# Side-chain substitutions in a minibinder against a DUF4102 domain-containing protein

The site on this DUF4102 domain-containing protein from Pseudomonadota poses a mixed chemical problem. Its helices expose aromatic and aliphatic side chains, its strands offer backbone hydrogen bonds, and charged residues lie among both. A binder has to cover the nonpolar surface without leaving buried polar groups unpaired.

Target sequence: MPLTETQARNAKPTDRAYKLSDSEGLFLLVQPNGAKLWRMKYRFAGKEKLLSFGAYPAVGISAARERRFAAKAQLAQGQDPMRAKGEGEGDEDKSFEAVAKRWHDMHMAR

Starting minibinder, 77 residues: DKELEIMYLKNFDIYLYDKLGPDASDEDILKFMKKNSKKKLKSYSFYDVISNRPMAGITIDGVFYEADLNTPFRLIQ

Here is the predicted structure of the unmutated complex.
Amino acid sequence: MPLTETQARNAKPTDRAYKLSDSEGLFLLVQPNGAKLWRMKYRFAGKEKLLSFGAYPAVGISAARERRFAAKAQLAQGQDPMRAKGEGEGDEDKSFEAVAKRWHDMHMAR
Amino acid sequence: DKELEIMYLKNFDIYLYDKLGPDASDEDILKFMKKNSKKKLKSYSFYDVISNRPMAGITIDGVFYEADLNTPFRLIQ
């Protein structure tokens, strides 16, 4: 059953992350901190992968579905949506201290 | 890429907001960051073909934080 705007808006955090499914791999991840993140589960080259489409409500349900459609179109062309557009894609270890310093520099500049 | 860095900083800003709340003082924030300075985080990015925009994410303590350039800062004013 497709996800409704009311379900997305009213979803409450719990002590564990949980998913609200839409269709064709799209779901809303509700995290314990209250963040609501759009995800799409897909397969490419025999591997199961996960796309990230942004956070609700800045990215609404219609926008998330549009992003799903674009990803599906790339998959239909034999392209990996994660790799087709991204240089520097993939997980990287980063120092918390380094990111915190950059955040702090920006905060102080304002 | 400056846009990607901004998005990572938005993600980090939201993380700080989640941990400390909207009323945290600069001193509380600095103390928290110093306490956690040895942590590692994972970063990732991709290009959204519909919006034609880069998007970025970080994972801290198993929790995902993601942003685009339209995502507002929560602590930085």

All structures and binding effects described here are computed, and none has been measured experimentally.

In the starting model, the binder's two helices rest on a patch around target Phe96 and Trp103, and its first strand pairs with the backbone of target Glu92 and Lys94. Each candidate carries one or more substitutions in the binder and is compared with its parent, the best design up to that point.

## L41H

L41H reduces predicted binding, and leucine is retained. In the parent's first strand, Leu41 pairs with the backbone of target Lys94 and lies against both that residue and target Val99. The candidate has no reliably modelled binding mode. A polar imidazole may be a poor replacement for leucine in this nonpolar contact.

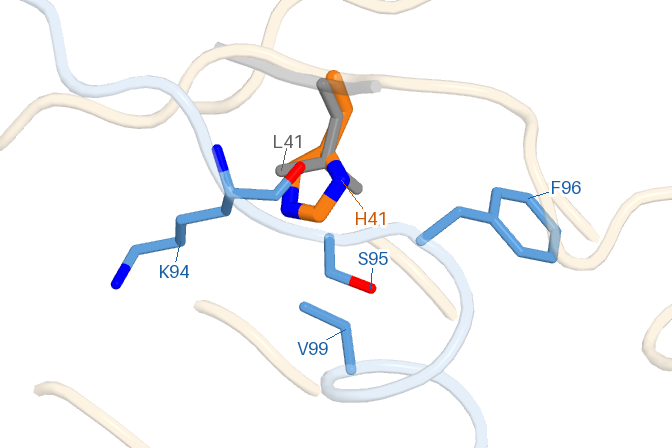
L41H is overlaid on the parent's pose near target Lys94, Phe96 and Val99, with the old side chain gray, the new one orange and target residues blue. These views use one predicted model apiece and draw its polar contacts as dashes; some don't hold up in repeat predictions, and the text doesn't count them.

## S45A + V49I + I50T + L75I

With S45A + V49I + I50T + L75I, the modelled interface improves, and this candidate becomes the parent. The binder shifts on the target. Its loop residue 50 exchanges target Glu66 and Arg67 for Phe69 while keeping Ala70, and its residue 49 leaves target Lys85. Binder residue 45 stays peripheral, and residue 75 still meets target Trp103. A hydrogen bond from the backbone of binder Phe64 to target Gln31 disappears. The gain may reflect the new placement and cannot be assigned to one substitution.

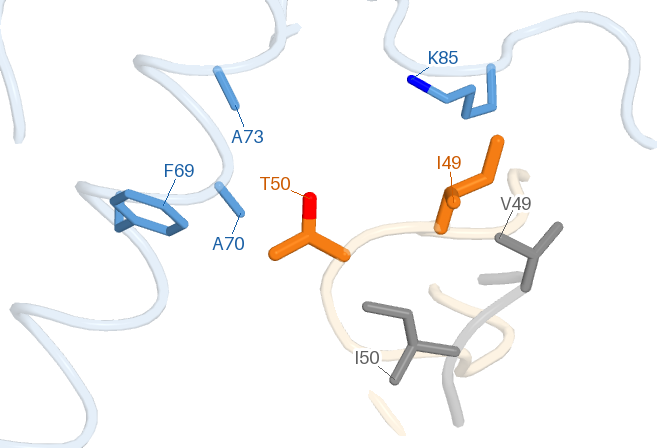
I50T and V49I are shown near target Phe69, Ala70 and Lys85, with the old binder overlaid on the new pose.

## D13E

D13E is computed to be favorable and is carried forward. Asp13, in the binder's first helix, hydrogen-bonds to target Trp103. Glutamate keeps that bond and also rests against the tryptophan, probably because of its extra methylene group. The gain comes although binder Asp26 loses its hydrogen bond to target His107 and binder Ile76 leaves target Met106 and Arg110.

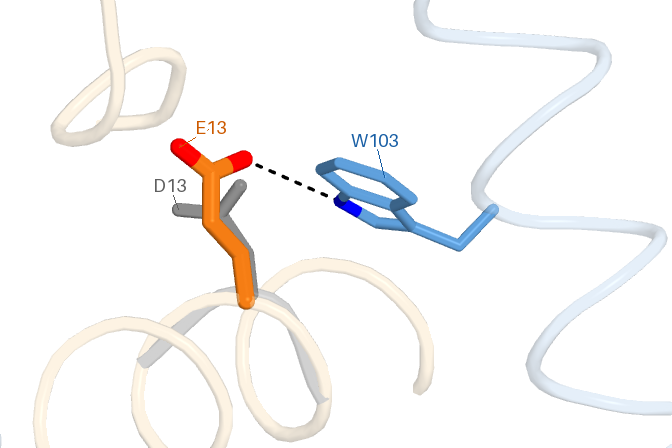
D13E is shown beside target Trp103.

## M33F + D48T

M33F + D48T yields a predicted gain, and both substitutions are kept. In the parent's second helix, Met33 contacts target Ala100, Trp103 and His104. Phenylalanine also reaches target Phe96, as does the neighboring binder Phe32. Elsewhere, binder Phe46 picks up target Arg83, and binder Ile49 picks up target Gln74. Binder residue 48 goes from marginal contact to none that persists. A ring fitting among the target's aromatics is the likelier cause, though this pair alone cannot establish it.

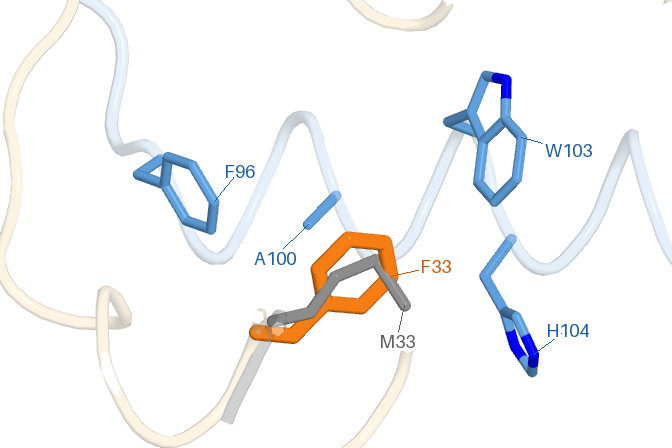
M33F is shown among target Phe96, Ala100, Trp103 and His104.

## K19S + Y65Q

K19S + Y65Q is predicted to destabilize the complex strongly, so the parent stands. Binder Lys19 hydrogen-bonds through its backbone to target Asn33, and binder Tyr65, in the third strand, lies against target Ser52. The candidate cannot be placed with confidence. Serine could in principle keep a backbone bond, which casts some suspicion on the lost tyrosine ring, but the effects are not separated.

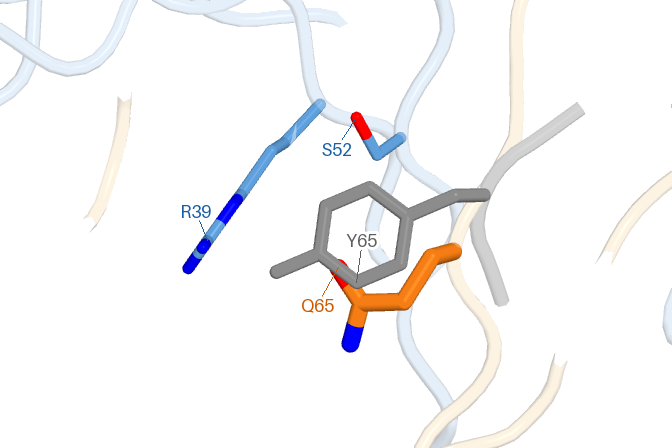
Y65Q is overlaid on the parent's pose near target Arg39 and Ser52.

## I14N

Predicted binding is greatly reduced by I14N, which is discarded. Ile14, in the binder's first helix, covers target Gly54, whereas asparagine only grazes it and target Ala55. Binder Tyr17 loses its hydrogen bonds to the backbone of target Lys36 and Tyr56, and binder Phe33 leaves target His104. A new salt bridge from binder Arg53 to target Glu66 does not compensate. Because glycine has no side chain, close packing there plausibly depends on nonpolar bulk from the binder.

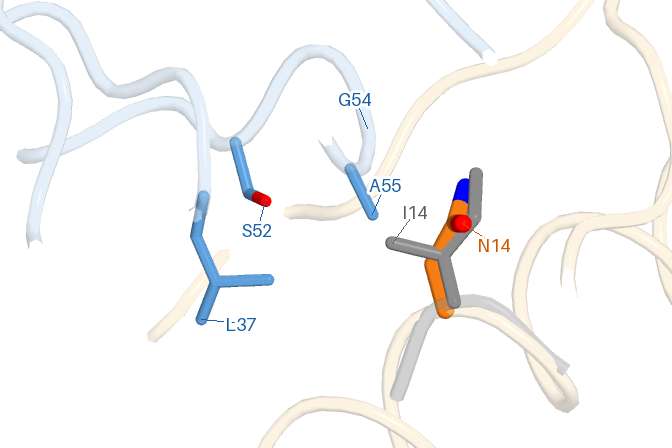
I14N is shown with target Leu37, Ser52, Gly54 and Ala55.

## F64R

F64R brings a large predicted loss, and phenylalanine stays. In the binder's third strand, Phe64 pairs with the backbone of target Leu50 and Ser52 and contacts target Leu51, Met82 and Arg83. Arginine keeps much of this and adds a hydrogen bond to the target's Met82 backbone, but gives up the Leu50 pairing and the Arg83 contact. Binder Tyr44 and Phe46 also leave target Arg83. A positive charge probably fits poorly beside nonpolar residues and another arginine.

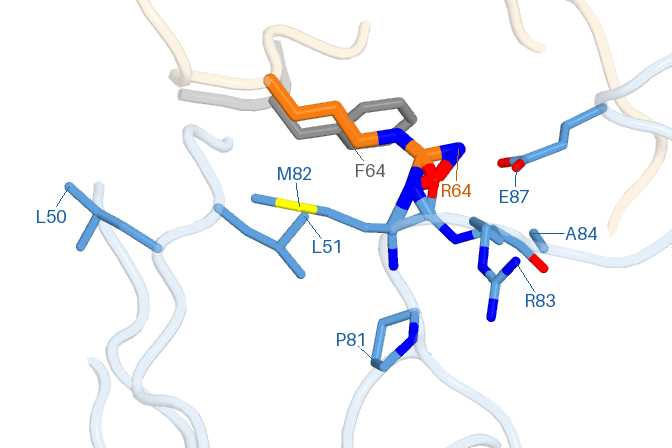
F64R is shown with target Leu50, Leu51, Met82 and Arg83.

## E13M + G21I + F46N + F64L

The modelled interface deteriorates sharply with E13M + G21I + F46N + F64L, and none is adopted. No dependable pose emerges. Methionine cannot reproduce the hydrogen bond from binder Glu13 to target Trp103, and binder positions 46 and 64 both lose aromatic residues that contact target Arg83. Binder Gly21, in a loop skirting target Asn33 and Ala35, gives way to a less flexible residue. Any of these changes could contribute.

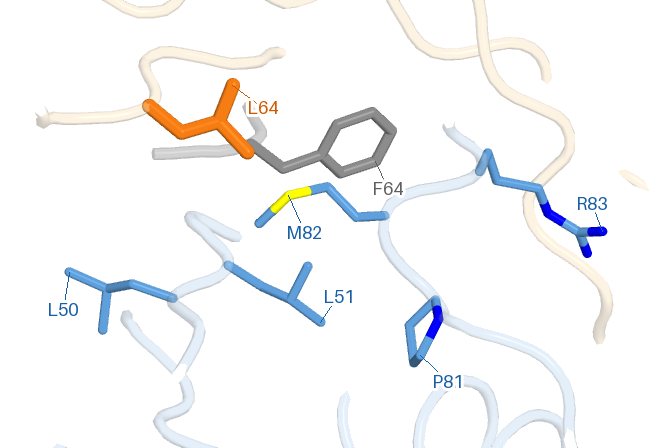
F64L is overlaid on the parent's pose near target Leu50, Leu51, Met82 and Arg83.

## I58M

I58M is predicted to stabilize the complex and enters the parent. Ile58, in the binder's second strand, has no persistent target contact, and methionine only brushes target Lys94. So small a contact does not explain the gain.

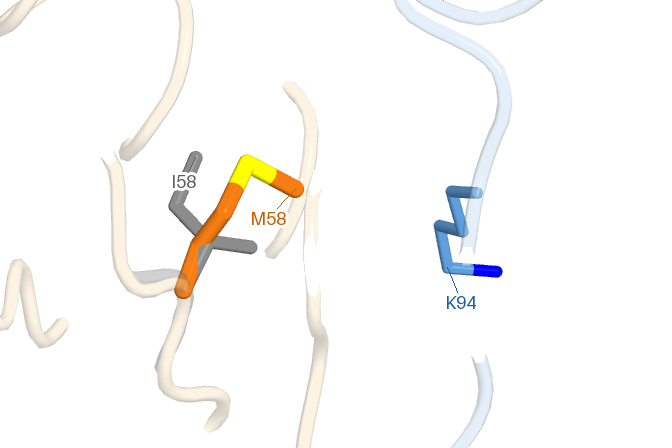
I58M is shown near target Lys94.

## E5F + F12Y

E5F + F12Y is computed to be highly unfavorable and is dropped. In the parent's first helix, Glu5 forms a salt bridge with target Arg102, and Phe12 sits among target Phe96, Val99, Ala100 and Trp103. The candidate's placement is uncertain. One substitution removes a charge pair and the other may bury a hydroxyl in a nonpolar pocket, so either could be responsible.

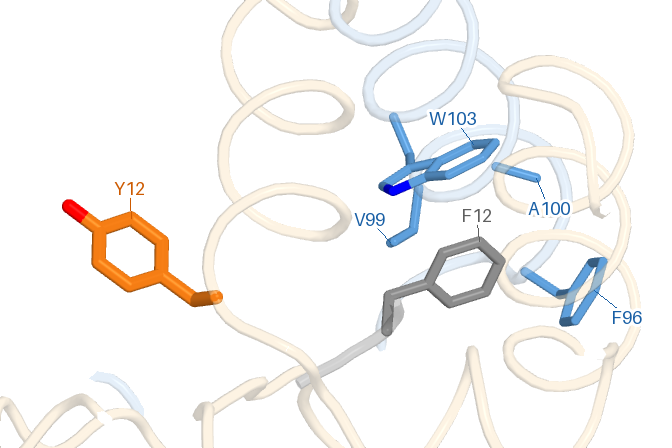
F12Y is overlaid on the parent's pose among target Phe96, Val99, Ala100 and Trp103.

## I14N in the Met58 parent

Repeated in the current parent, I14N again gives a large predicted loss and is set aside. Isoleucine's packing against target Gly54 becomes a glancing approach to target Leu37, Gly54 and Ala55. Binder Tyr17 loses its bond to the target's Tyr56 backbone, while binder Phe33 and Val63 leave target His104 and Leu50, respectively. The disturbance appears to spread beyond the substituted position.

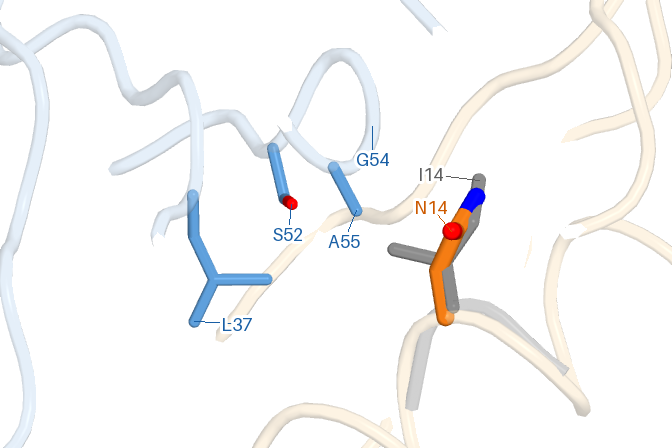
I14N is shown near target Leu37, Ser52, Gly54 and Ala55.

## P22L

P22L greatly reduces predicted binding, so proline remains. Binder Pro22, in the loop between the helices, rests on target Gly34, and the leucine candidate yields no trustworthy complex. Proline restricts backbone rotation and may hold this loop in a shape that matches the target.

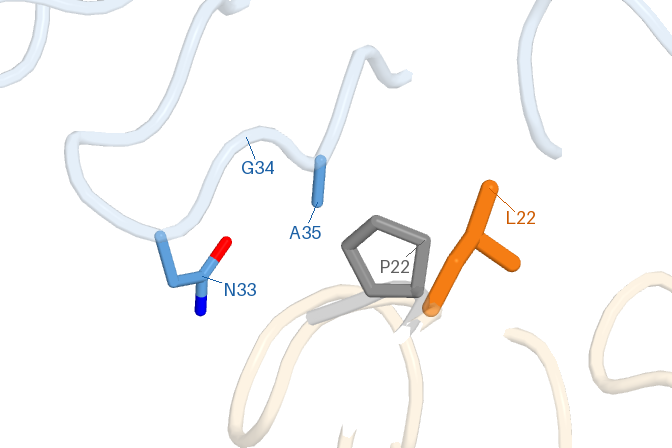
P22L is overlaid on the parent's pose beside target Asn33, Gly34 and Ala35.

## R53T

R53T is computed to be strongly unfavorable and is not retained. Arg53, in the binder's second strand, makes no lasting target contact in the parent, yet the candidate has no well-defined pose. The contacts leave this result unexplained.

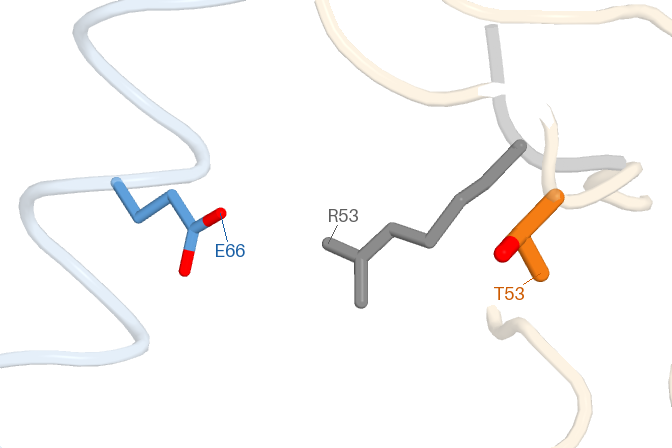
R53T is overlaid on the parent's pose near target Glu66.

## I14N + T71N

With I14N + T71N, the modelled interface deteriorates markedly, and the parent is kept. Binder loop residue 71 hydrogen-bonds to target Arg67 as either threonine or asparagine, while binder residue 14 again loosens its contact with target Gly54. Binder Tyr17 loses its bond to the target's Lys36 backbone, and binder Leu30 and Phe33 leave target His104. Given its effect alone, I14N could account for the loss.

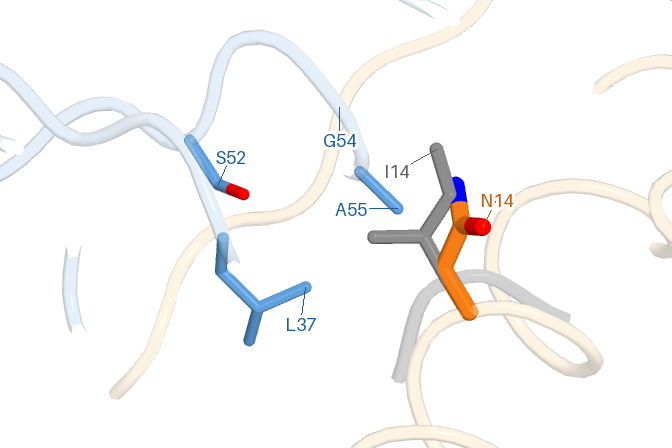
I14N is shown against target Leu37, Ser52, Gly54 and Ala55.

## D18L + N36L

A large predicted loss follows D18L + N36L, and neither is kept. Asp18, in the binder's first helix, forms a salt bridge with target Arg39, hydrogen-bonds to target Gln31, contacts target Leu37 and bonds through its backbone to target Asn33. Binder Asn36 lies against target Phe96. The candidate cannot be positioned reliably. Removal of the carboxylate is a plausible cause, although N36L may contribute.

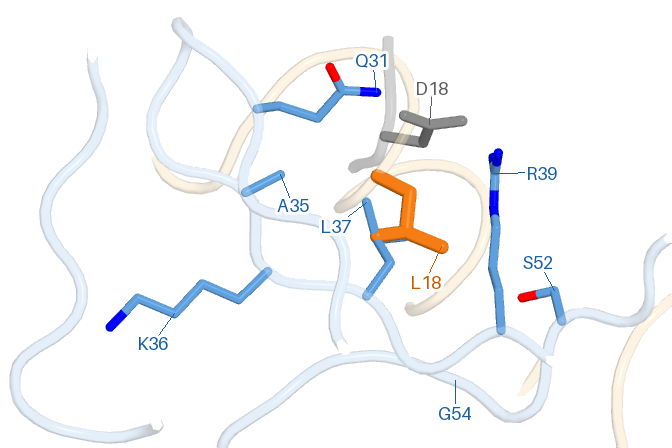
D18L is overlaid on the parent's pose near target Gln31, Leu37 and Arg39.

## D18G

D18G alone is predicted to destabilize the complex severely, and aspartate is retained. The polar network around binder residue 18 disappears, and in a shifted pose glycine only skims target Asp15 and Pro32. Binder Tyr17 loses target Ala35, Lys36 and Leu37, and a new salt bridge from binder Lys42 to target Asp91 does not offset the damage. This supports a role for the carboxylate, though glycine may also weaken the helix.

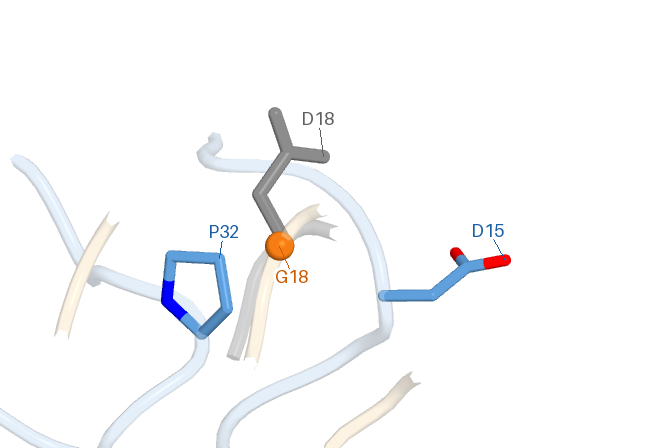
D18G is shown near target Asp15 and Pro32, with the old binder overlaid on the new pose.

## F32S + F33Y

Predicted binding falls steeply with F32S + F33Y, and both phenylalanines stay. In the parent, both touch target Phe96, and Phe33 also meets target Ala100, Trp103 and His104. The candidate has no convincing bound arrangement. Serine removes nonpolar surface and tyrosine adds a hydroxyl to a closely packed site, but their separate costs are unknown.

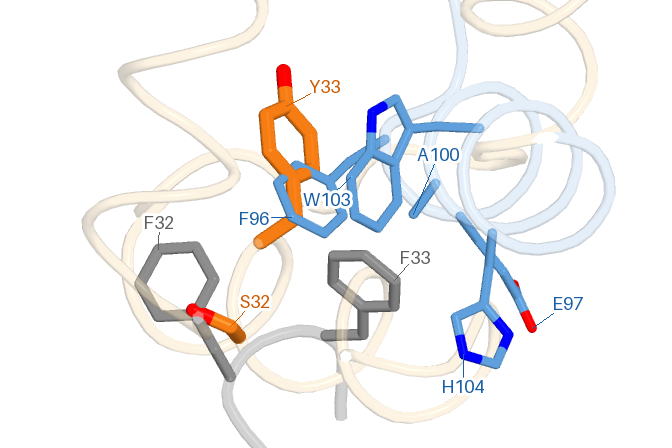
F33Y and F32S are overlaid on the parent's pose near target Phe96, Ala100, Trp103 and His104.

## F33M

The reversion F33M is computed to be highly unfavorable, leaving the parent in place. Methionine reaches the same target residues as phenylalanine: Phe96, Ala100, Trp103 and His104. However, binder Phe32 leaves target Phe96, binder Val63 leaves target Leu50, and binder Glu66 loses its salt bridge to target Arg67. New contacts, including binder Tyr15 with target Phe96, do not compensate. This single substitution suggests that the rigid ring fits the aromatic patch better than a flexible chain with the same neighbors.

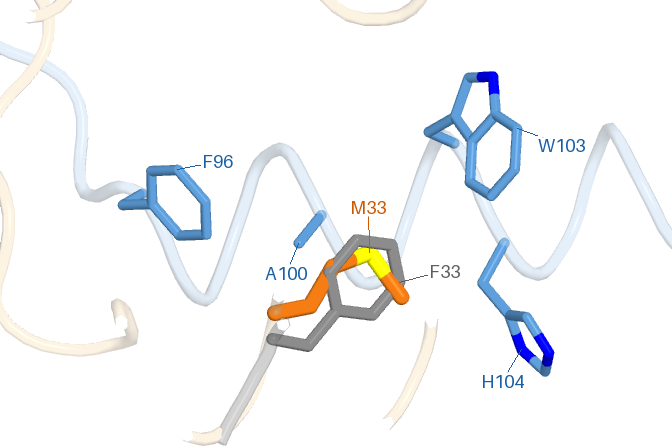
F33M is shown among target Phe96, Ala100, Trp103 and His104, with the old binder overlaid on the new pose.

## The final design and the target's preferences

The best design carries D13E + M33F + S45A + D48T + V49I + I50T + I58M + L75I. Its predicted binding is greatly improved over the start, and its interface is modelled with confidence.

Final sequence: DKELEIMYLKNFEIYLYDKLGPDASDEDILKFFKKNSKKKLKSYAFYTITSNRPMAGMTIDGVFYEADLNTPFRIIQ

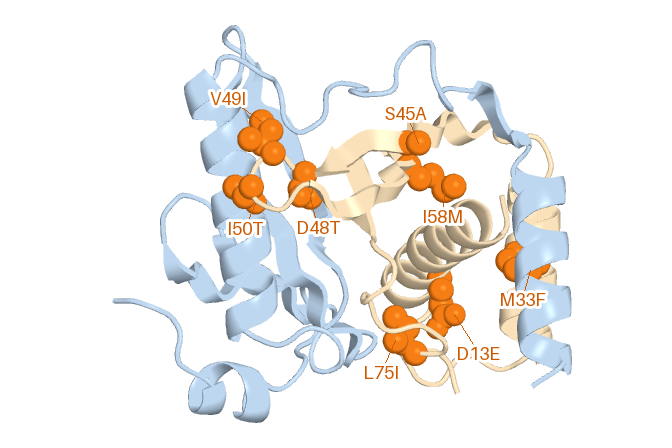
The final complex is shown with the target pale blue, the binder pale orange and the side chains that differ from the start as orange spheres.

The predictions favor nonpolar coverage of target Phe96, Val99, Ala100 and Trp103. At binder position 33, phenylalanine is preferred to methionine, and at 41, leucine to histidine. Glutamate at binder position 13 offers target Trp103 both a hydrogen bond and packing. Binder Phe12 and Phe32 also cover this patch, and binder Glu5 pairs with target Arg102 beside it, although these three are altered only in combinations.

Along the target's strands and adjoining loops, the predictions favor a binder with nonpolar Ile14 over target Gly54, acidic Asp18 facing target Gln31 and Arg39, Pro22 against target Gly34, and Phe64 beside target Leu51 and Met82. Backbone pairing through the binder's first and third strands completes the modelled interface.

The substitutions to avoid, by these predictions, put polar or charged groups at binder positions 14, 41 or 64, or remove the carboxylate at 18, the proline at 22 or the ring at 33. Binder Arg53 and Met58 are also favored despite little or no target contact, so a position outside the modelled interface is not necessarily free to change.